# Pairing a small binder with peptidyl-tRNA hydrolase, mutation by mutation

## Which surface does the binder cover?

The binder covers an exposed strand edge, a neighbouring helix and a nearby loop on peptidyl-tRNA hydrolase, an enzyme that frees tRNA from stalled peptides. The binder is a 69-residue miniprotein. Structures and effects alike are computed here, not measured at the bench.

Target sequence: MEENIKQVIIIRKDLKMPKGKMVAQGSHASLGAILETMRRKELNKNSYELILDIEKHSDLDVWINGIFKKVCLYVNSESELTNIYNKAMEMKLPAYMTVDLGLTVFNGVKQKTAVAIGPAKGDKIDEITGNLKLL

Starting binder sequence: VERLRIIFWEEDDDKFVIVIFNGKIVFVAKRNNDDDSVRKVVVFSSSNVSRLLALLLVFLLDLDDDDDS

Co-folded model of the target and the binder:
């Protein structure tokens, strides 16, 4: 079996976001999934640090040193997006959900716009997202 | 084990970031209208550090807003 480390990005297509906003929301999710794995340490009231330990042979290590694979998928509802995020968290996979404040497009209403899962082994991610369609 | 540390601090109206990889400063930035901040690429070890740095810079620069309205 080929070891296939990837990150998937799931976009709410039902929100009908312009292409640029979909890219922005997906990018937030992709980076957020990495940032959420970092330790945060308050140094003083005006400063903090984020710490990422990249262990040899970890999924993160393999992903960064490989082709940096990302796959973009979509869902058509908030409940689908939330279920996907919750399943990823239950499986203890790196994951992040982008929440947009809605100030420009959604009339001030917060929206769950995107989720990223990984980097992680593709067969693990596929348990959650294997039935989803490419964006 | 390789270690990436990102130190953020704010001083008055200035925001600063230092990126340290394996104990070496690889990036320093100051965000404001004055870019006198020390931007020092002292040591880049590999392309994987560059990938992480690029993602963090996009986040730090807040390039997500595509205000189409």
């Amino acid at each position: 079996m080929e070891e296939n480390i990837k990150q998937v990005i799931i976009i709410r297509k039902d929100l009908k976001m312009p292409k640029g906003k979909m890219v922005a929301q997906g990018s937030h999710a992709s980076l957020g999934a990495i940032l959420e794995t970092m330790r945060r340490k308050e140094l003083n009231k005006n400063s903090y640090e984020l710490i990422l330990d990249i262990e040899k042979h970890s999924d993160l290590d393999v992903w960064i040193n490989g082709i940096f694979k990302k796959v973009c998928l979509y869902v058509n509802s908030e409940s689908e997006l939330t279920n996907i995020y919750n399943k990823a968290m239950e499986m203890k996979l790196p994951a992040y959900m982008t929440v947009d404040l809605g100030l420009t497009v959604f009339n001030g209403v917060k929206q769950k716009t995107a989720v990223a899962i990984g980097p992680a082994k593709g067969d693990k991610i596929d348990e959650i997202t294997g039935n989803l369609k490419l964006l | 084990v390789e270690r990436l540390r990102i130190i953020f601090w704010e001083e008055d109206d200035d925001k600063f970031v230092i990126v340290i990889f394996n104990g070496k400063i690889v990036f320093v930035a100051k965000r404001n209208n004055d870019d006198d901040s020390v931007r020092k690429v002292v040591v880049f070890s590999s392309s994987n550090v560059s990938r992480l740095l690029a993602l963090l810079l996009v986040f730090l620069l807040d390039l997500d807003d595509d205000d189409d309205s």

The target's strand runs from Asn46 to Ile54, its helix offers Ser30, Leu31, Ile34 and Leu35, and its loop region includes Ile64, Asn65, Gly66 and Phe68. The binder's first strand (Glu2 to Glu10) pairs backbone to backbone with the target strand. Its Arg3 and Arg5 form salt bridges with the target's Asp53 and Glu49. The binder's first helix lays Asn48, Arg51, Leu52, Leu55 and Phe59 against the target's helix and loop.

## Val1 to Met, Glu2 to Asp, Glu10 to Lys, Asp67 to Gly

In the starting design, Val1 packs against the target's Asp53. Glu2 and Glu10 make backbone hydrogen bonds with Ile54 and Asn46, and Asp67 rests on Thr104.

Would you expect these four mutations to destabilise the binder–target complex?

Prediction: No, the complex is likely stabilised, and this variant becomes the current lead. Met1 now reaches both Asp53 and Glu55. Asp2 and Lys10 keep their backbone bonds, though Asp2 sits near the like-charged Asp61, and Gly67 has no steady contact. The longer Met side chain may help, but the four changes can't be separated.

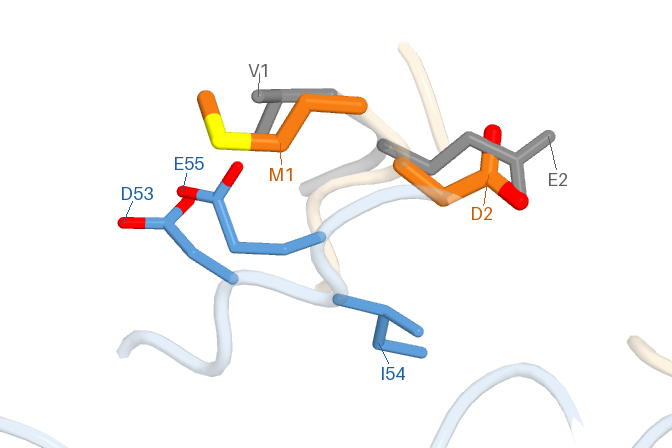
Val1 to Met and Glu2 to Asp beside the target's Asp53, Ile54 and Glu55, with the old side chains gray, the new ones orange and the target's residues blue. Here and below, any dashes link polar atoms that lie close in one sampled model; some don't hold up in repeat predictions, and the text doesn't count them.

## Met1 to Tyr, Arg5 to Lys, Phe8 to Val, Lys10 to Gln

In the current lead, Met1 packs on the target's Asp53 and Glu55, and Arg5 holds a salt bridge with Glu49. Phe8 bonds through its backbone to Tyr48 and packs on Tyr48 and Leu50. Lys10 makes a backbone bond with Asn46.

What does this set of mutations do to binding?

Prediction: Nothing notable; binding holds steady, and the current lead stays. Tyr1 keeps both of Met1's contacts, and all the backbone bonds survive. Lys5 keeps the salt bridge, plausibly because it carries the same positive charge as Arg. Val8 loses Leu50, and the binder's Ile7 loses its packing on Glu49.

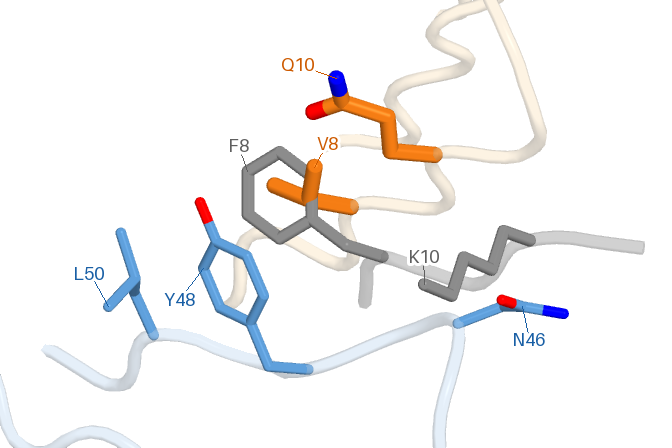
Phe8 to Val and Lys10 to Gln, near the target's Asn46, Tyr48 and Leu50.

## Lys10 to Tyr, Leu52 to Pro, Val58 to Ile, Ser69 to Leu

Lys10 bonds through its backbone to the target's Asn46. On the binder's helix, Leu52 packs on Ile64 and Val58 on Leu31. Ser69, in the tail, has no steady contact.

Does this combination improve complementarity at the interface with the target?

Prediction: No, binding worsens, and the current lead is kept. Tyr10 retains the backbone bond, but Pro52 touches Phe68 instead of Ile64, and Ile58 loses Leu31. Leu69 finds nothing to hold. Proline fits poorly within a helix, which may contribute, although four mutations arrive together.

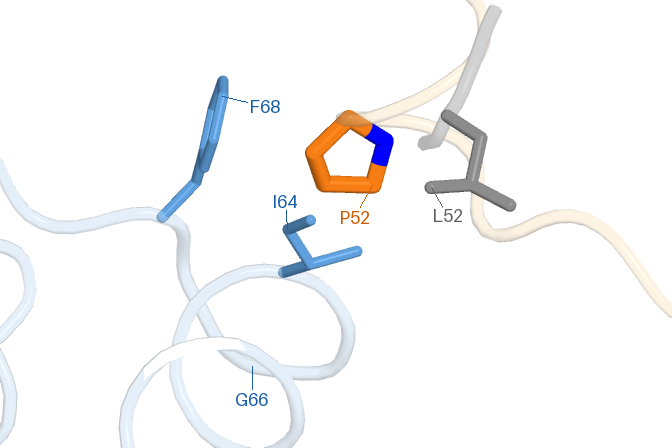
Leu52 to Pro near the target's Ile64, Gly66 and Phe68, with the old binder laid onto the new pose.

## Arg3 to Met, Arg5 to Asn, Asp68 to Gly

Arg3 packs on the target's Ile51 and forms a salt bridge with Asp53, despite the like-charged Arg39 nearby. Arg5 pairs with Glu49. Asp68 hydrogen-bonds to Thr104 and packs on it.

Tell me whether these mutations affect how the binder binds the target.

Prediction: They seem to: binding weakens by a wide margin, and the current lead stands. The modelled pose is too uncertain for new contacts to be read. A likely factor is the loss of two positive charges that face acidic residues, though the change at Asp68 is not ruled out.

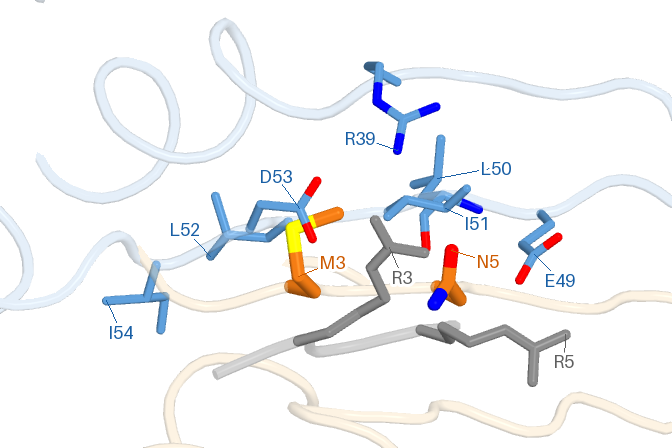
Arg3 to Met and Arg5 to Asn near the target's Arg39, Glu49 and Asp53, with the variant laid onto the earlier design's pose.

## Arg5 to Glu, Phe8 to Trp, Val58 to Ile, Phe59 to Tyr

Arg5 holds its salt bridge with the target's Glu49. Phe8 pairs with Tyr48 through its backbone and packs on Tyr48 and Leu50. Val58 packs on Leu31, and Phe59 on Leu31 and Leu35.

True or false: this variant binds the target less tightly than the current lead does.

Prediction: True, it binds far less tightly, so the current lead is unchanged. Again the model settles on no dependable pose, and the new contacts stay unknown. Glu5 would put a negative charge where Arg5 faced the target's Glu49, a plausible source of repulsion. The other three mutations may also matter.

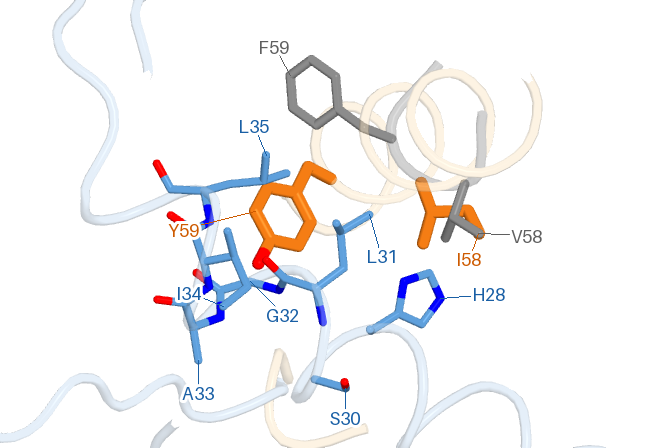
Val58 to Ile and Phe59 to Tyr near the target's Leu31, Ile34 and Leu35, with the variant laid onto the earlier design's pose.

## Arg3 to Asn, Arg51 to Met, Asp62 to Leu

Arg3 makes its salt bridge with the target's Asp53 and packs on Ile51. The side chain of Arg51 hydrogen-bonds to the backbone of Ile64 and Gly66 and packs on Phe68. Asp62 has no steady contact.

Would you expect this variant to destabilise the binder–target complex?

Prediction: Yes, the complex is likely destabilised, and heavily; the current lead remains. No trustworthy pose emerges from which to read contacts. Asn3 has no charge to offer Asp53, and Met51 cannot replace Arg's hydrogen bonds, so either loss could contribute.

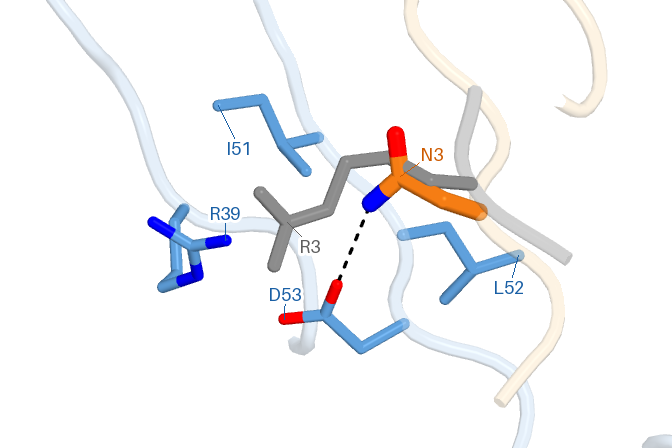
Arg3 to Asn near the target's Arg39, Ile51, Leu52 and Asp53.

## Asp34 to Lys, Asn48 to Ala, Arg51 to Asn

Asp34 lies away from the target. Asn48 hydrogen-bonds to the target's Asn65 and packs on it. Arg51 bonds through its side chain to the backbone of Ile64 and Gly66, and packs on Phe68.

What do these three mutations do to binding?

Prediction: They strengthen binding, and the variant becomes the current lead. Ala48 now packs on Ile64. Asn51 keeps the bond to Ile64 and the contact with Phe68 but gives up Gly66. The binder's Leu55 gains Ser30 and Ile34, while Met1 loses Glu55. Smaller side chains at 48 and 51 may let the helix settle better, though Lys34 could also play a part.

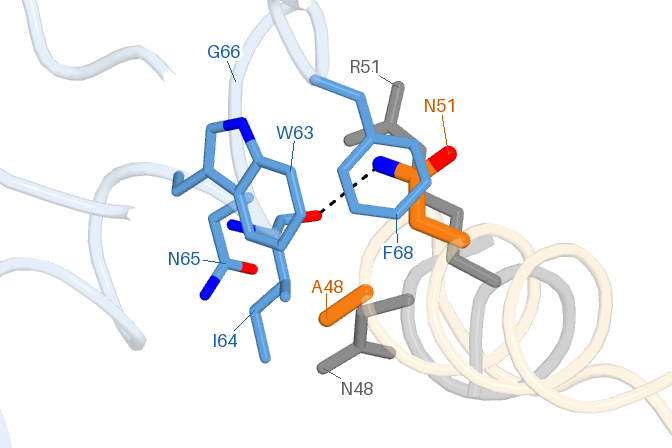
Asn48 to Ala and Arg51 to Asn near the target's Ile64, Asn65, Gly66 and Phe68.

## Leu4 to Ile, Leu52 to Glu

Leu4 pairs through its backbone with the target's Leu52 and packs on it. The binder's own Leu52 packs on the target's Ile64.

Does this pair of mutations improve complementarity at the interface with the target?

Prediction: No, binding worsens, and the current lead is kept. Ile4 holds its old contacts and adds Ile54, while Glu52 touches Phe68 instead of Ile64. The whole pose shifts: Ala48 loses Ile64, and Asn51 loses both its hydrogen bond and Phe68. A charged Glu is probably a poor partner for this greasy patch.

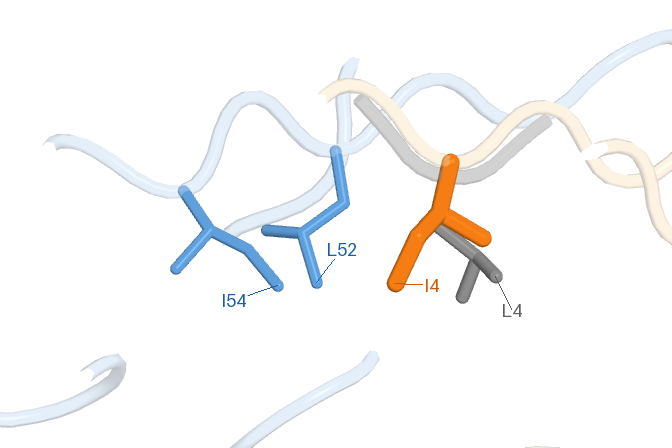
Leu4 to Ile beside the target's Leu52 and Ile54.

## Ser47 to Thr, Phe59 to Lys

Ser47 only grazes the target's Ile64 and Asn65. Phe59 packs on Leu31, Leu35 and Leu50.

Tell me whether these mutations affect how the binder binds the target.

Prediction: They seem to: binding improves, and this variant is now the current lead. Thr47 packs more firmly on Asn65, and the binder's Leu56 gains Met38. Lys59 merely skims Tyr48 and Leu50. Thr's slightly larger side chain may help, but the contacts don't explain why giving up Phe59's packing costs so little.

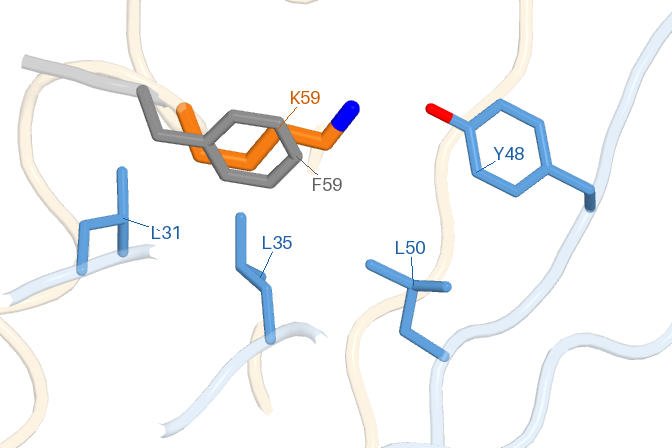
Phe59 to Lys near the target's Leu31, Leu35, Tyr48 and Leu50.

## Met1 to Gln, Trp9 to Phe

Met1 packs on the target's Asp53, and Trp9 packs on Ser47.

True or false: this variant binds the target less tightly than the current lead does.

Prediction: False; binding is roughly equal, and the current lead stays. Gln1 and Phe9 keep the contacts of the residues they replace. Elsewhere in the binder, Ile6 gains Met38 and Lys10 loses its packing on Asn46. Phe is still aromatic, which may be enough beside Ser47.

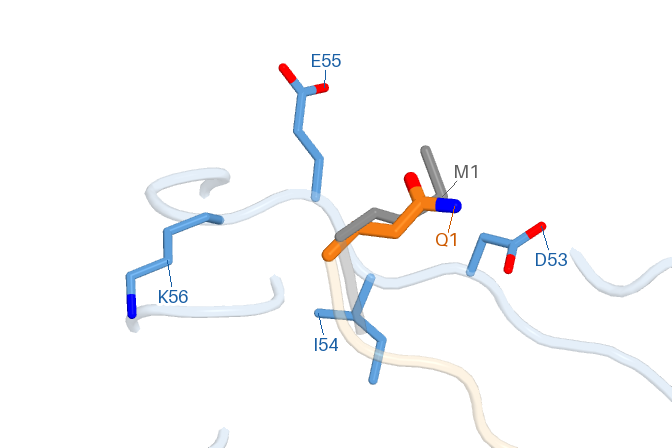
Met1 to Gln near the target's Asp53, Ile54, Glu55 and Lys56.

## Leu4 to Phe, Leu55 to Val

Leu4 pairs with the target's Leu52 and packs on it. Leu55 packs on Leu31, Ile34 and Phe68.

Would you expect this variant to destabilise the binder–target complex?

Prediction: Yes, the complex is likely destabilised, and the current lead remains. Phe4 keeps Leu4's contacts and adds Ile54. Val55 loses Ile34, and the binder's Leu56 loses Met38. Val is smaller than Leu and probably fills the greasy pocket less well, though Phe4 may share the blame.

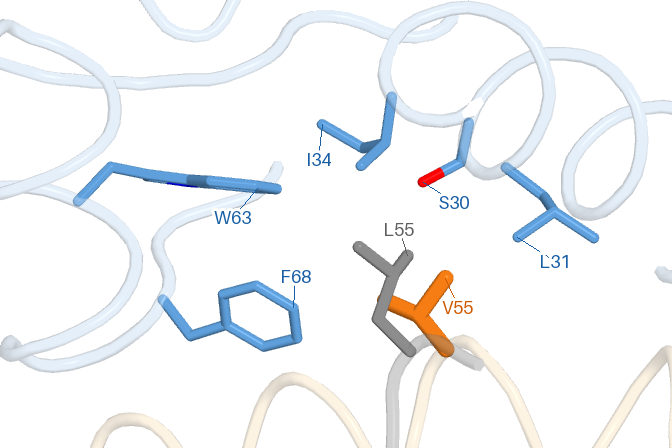
Leu55 to Val near the target's Leu31, Ile34 and Phe68.

## Leu4 to Ala, Leu55 to Asn

The same two positions change again. Leu4 pairs with and packs on the target's Leu52, and Leu55 packs on Leu31, Ile34 and Phe68.

What does this pair of mutations do to binding?

Prediction: It weakens binding greatly, and the current lead is kept. Ala4 keeps the backbone bond but loses the packing, and Asn55 just brushes Leu31. Asn51's bond to Ile64 also disappears, as do the contacts of Lys10 with Asn46 and Thr47 with Asn65. Both mutations remove greasy bulk, a likely cause that can't be divided between them.

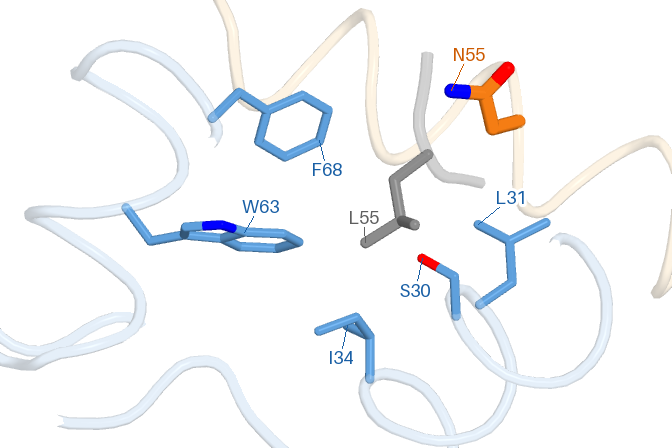
Leu55 to Asn near the target's Leu31, Ile34 and Phe68.

## Asn51 to Arg, Ser69 to Gln

Asn51 hydrogen-bonds through its side chain to the backbone of the target's Ile64 and packs on Ile64 and Phe68. Ser69 has no steady contact.

Does this variant improve complementarity at the interface with the target?

Prediction: No, binding worsens, and the current lead stands. Arg51 keeps Asn51's contacts and adds a bond to Gly66, and Gln69 packs on Leu101. Yet Leu55 trades Leu31 for Trp63, Thr47 loses Asn65 and Leu56 loses Met38. The bulkier Arg may disturb its helix neighbours.

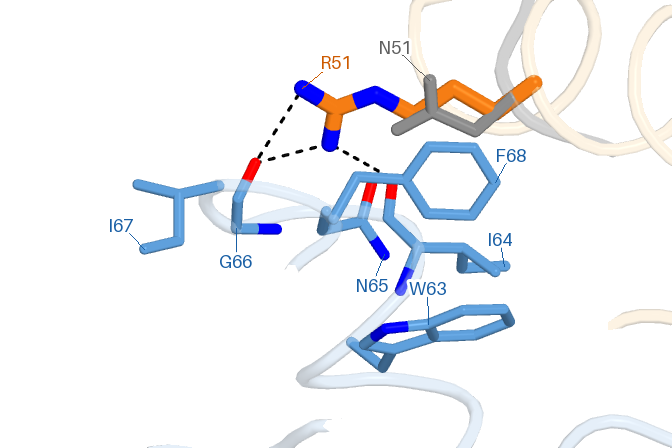
Asn51 to Arg near the target's Ile64, Gly66 and Phe68.

## Leu4 to Ile, Leu52 to Phe, Ser69 to Gly

Leu4 pairs with the target's Leu52 and packs on it. The binder's Leu52 packs on Ile64, and Ser69 touches nothing steadily.

Tell me whether these mutations affect how the binder binds the target.

Prediction: They seem to: binding weakens, and the current lead stays. Ile4 adds Ile54, and Phe52 packs on the target's Leu52 and Ile64. Ile6, Leu55 and Lys59 gain Met38, Trp63 and Leu31 respectively, but Leu55 loses Leu31 and Ile34, and Asn51 loses its packing on Ile64. Phe52's extra bulk may push the helix out of its best fit.

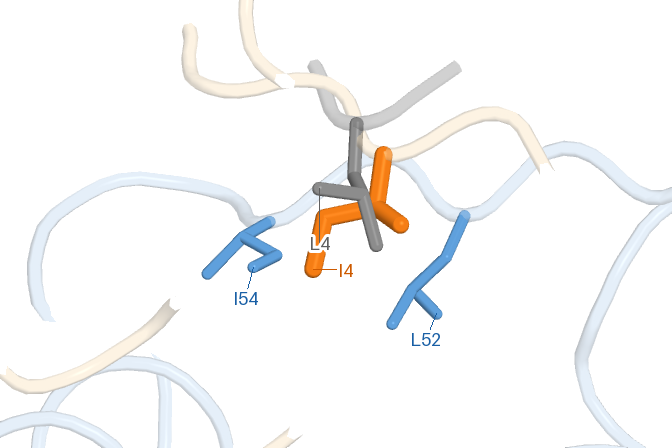
Leu4 to Ile beside the target's Leu52 and Ile54.

## Asp36 to Glu, Asn51 to Arg, Asp68 to Ile, Ser69 to Asn

Asn51 bonds to the backbone of the target's Ile64 and packs on Ile64 and Phe68. Asp36, Asp68 and Ser69 make no steady contact.

True or false: this variant binds the target less tightly than the current lead does.

Prediction: True, it binds less tightly, and the current lead is unchanged. Arg51 again adds Gly66, and Asn69 skims Tyr96. Ile6 gains Met38 and Lys59 gains Leu31, while Thr47, Leu55 and Leu56 lose Asn65, Ile34 and Met38. Arg's size may again unsettle the helix, but the other mutations cloud the picture.

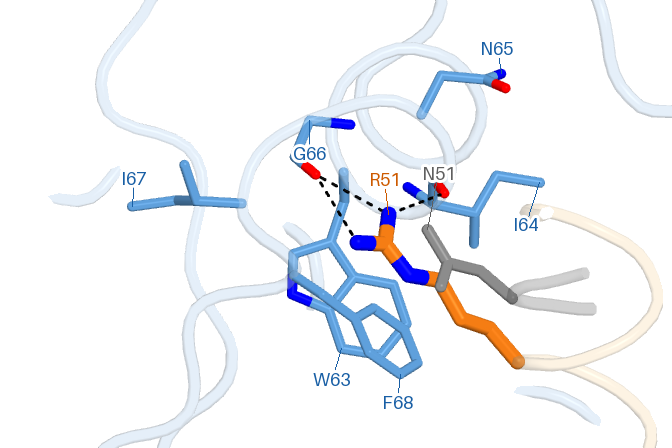
Asn51 to Arg near the target's Ile64, Gly66 and Phe68.

## Asp68 to Glu, Ser69 to Asn

Both residues sit in the binder's tail, and neither has a steady contact with the target.

Would you expect these mutations to destabilise the binder–target complex?

Prediction: No, complex stability likely stays the same, and the current lead is kept. Glu68 lightly touches Lys21 and Thr104, and Asn69 also brushes Thr104. Such slight contacts probably add little, even with Glu's negative charge near Lys21.

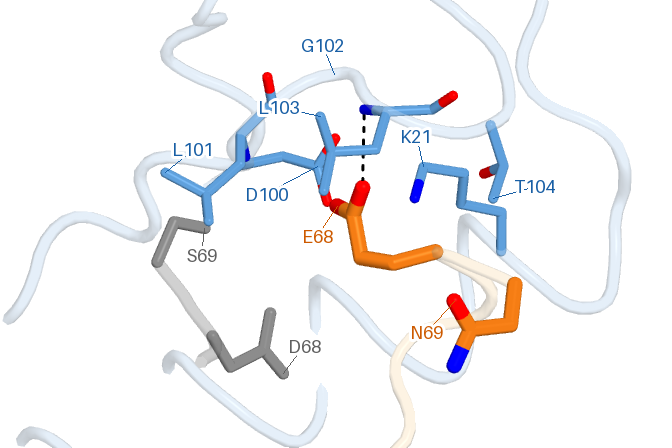
Asp68 to Glu and Ser69 to Asn near the target's Lys21, Leu101 and Thr104, with the old binder laid onto the new pose.

## Thr47 to Ile, Asn51 to Arg, Leu53 to Phe, Ser69 to Gln

Thr47 packs on the target's Asn65. Asn51 bonds to the backbone of Ile64 and packs on Ile64 and Phe68. Leu53 and Ser69 have no steady contact.

What does this set of mutations do to binding?

Prediction: It weakens binding severely, and the current lead remains. Ile47 barely meets Ile64 and Asn65, Arg51 adds Gly66, Phe53 touches nothing and Gln69 packs on His28. Leu55 loses Leu31 and Ile34, and Leu56 loses Met38. Added bulk along the helix may spoil its fit, but no single mutation can be blamed.

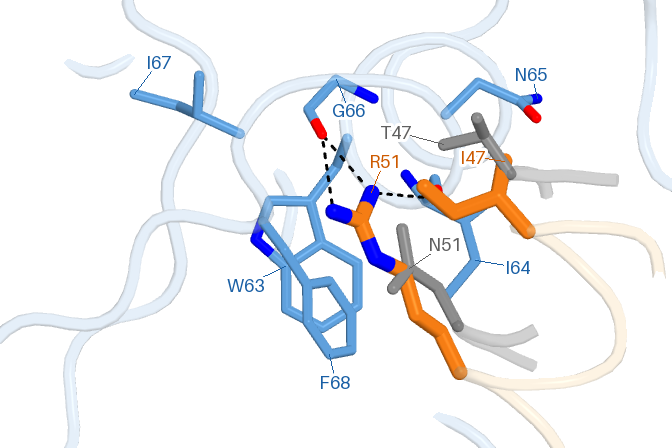
Thr47 to Ile and Asn51 to Arg near the target's Ile64, Asn65, Gly66 and Phe68.

## Asp35 to Gly, Ser69 to Gln

Asp35 lies in a loop and Ser69 in the tail, both without steady contact with the target.

Does this pair of mutations improve complementarity at the interface with the target?

Prediction: No, binding is unchanged, and the current lead stays. Gly35 and Gln69 make no steady contact either. Met38 is now packed by the binder's Ile6 rather than Leu56. Mutations this far from the interface probably have little to act on.

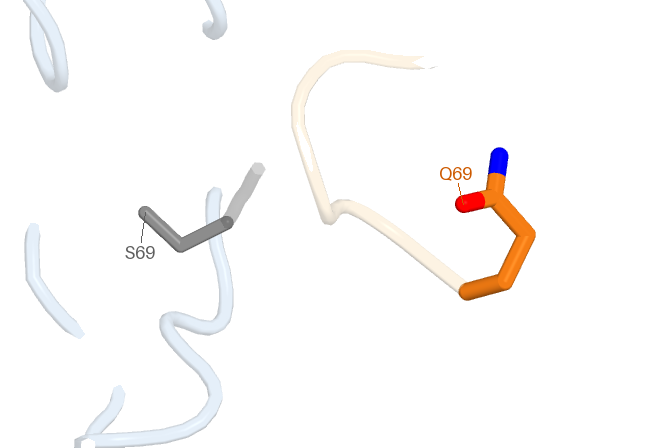
Ser69 to Gln in the binder's tail, with the old binder laid onto the new pose and no target residue close enough to be drawn.

## Which design comes out ahead?

The best design is the variant that introduces Thr47 and Lys59, on top of Met1, Asp2, Lys10, Lys34, Ala48, Asn51 and Gly67 from earlier leads. It is predicted to bind far better than the starting design, and its modelled interface is confident.

Final binder sequence: MDRLRIIFWKEDDDKFVIVIFNGKIVFVAKRNNKDDSVRKVVVFSSTAVSNLLALLLVKLLDLDDDGDS

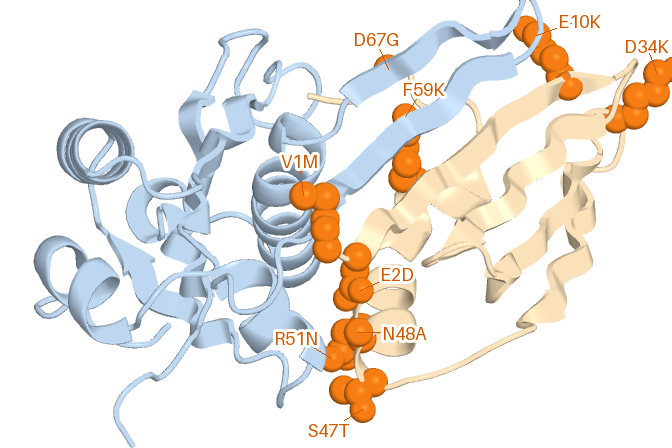
The whole final complex, with the target pale blue, the binder pale orange and the side chains that differ from the start shown as orange spheres.

## What does this target want from a binder?

The predictions favor a strand that pairs with the target's Asn46 to Ile54 and carries positive charge at positions 3 and 5, facing Asp53 and Glu49. Lys appears acceptable at 5; variants that lose either charge fare far worse, though always with other mutations present.

They also favor greasy side chains at 4, 52 and 55. Leu is the best choice seen at each, and every replacement comes in a weaker variant, never alone. Polar or charged residues at 52 and 55 look especially unsuited to the patch around Leu31, Ile34, Ile64 and Phe68.

Along the helix, modest side chains seem to suit the target's loop: Thr47, Ala48 and Asn51. Arg51 gains a hydrogen bond, yet each variant that restores it is predicted to be weaker, a reminder that one more contact need not mean a better fit. Lys is tolerated at 59, at the edge of the patch.

Positions 1 and 9 look forgiving, as do 35 and 69, where changes appear in variants that hold steady. The predictions favor leaving the charged strand and greasy helix core intact, and avoiding proline, stray charge or excess bulk on the helix face that meets the target.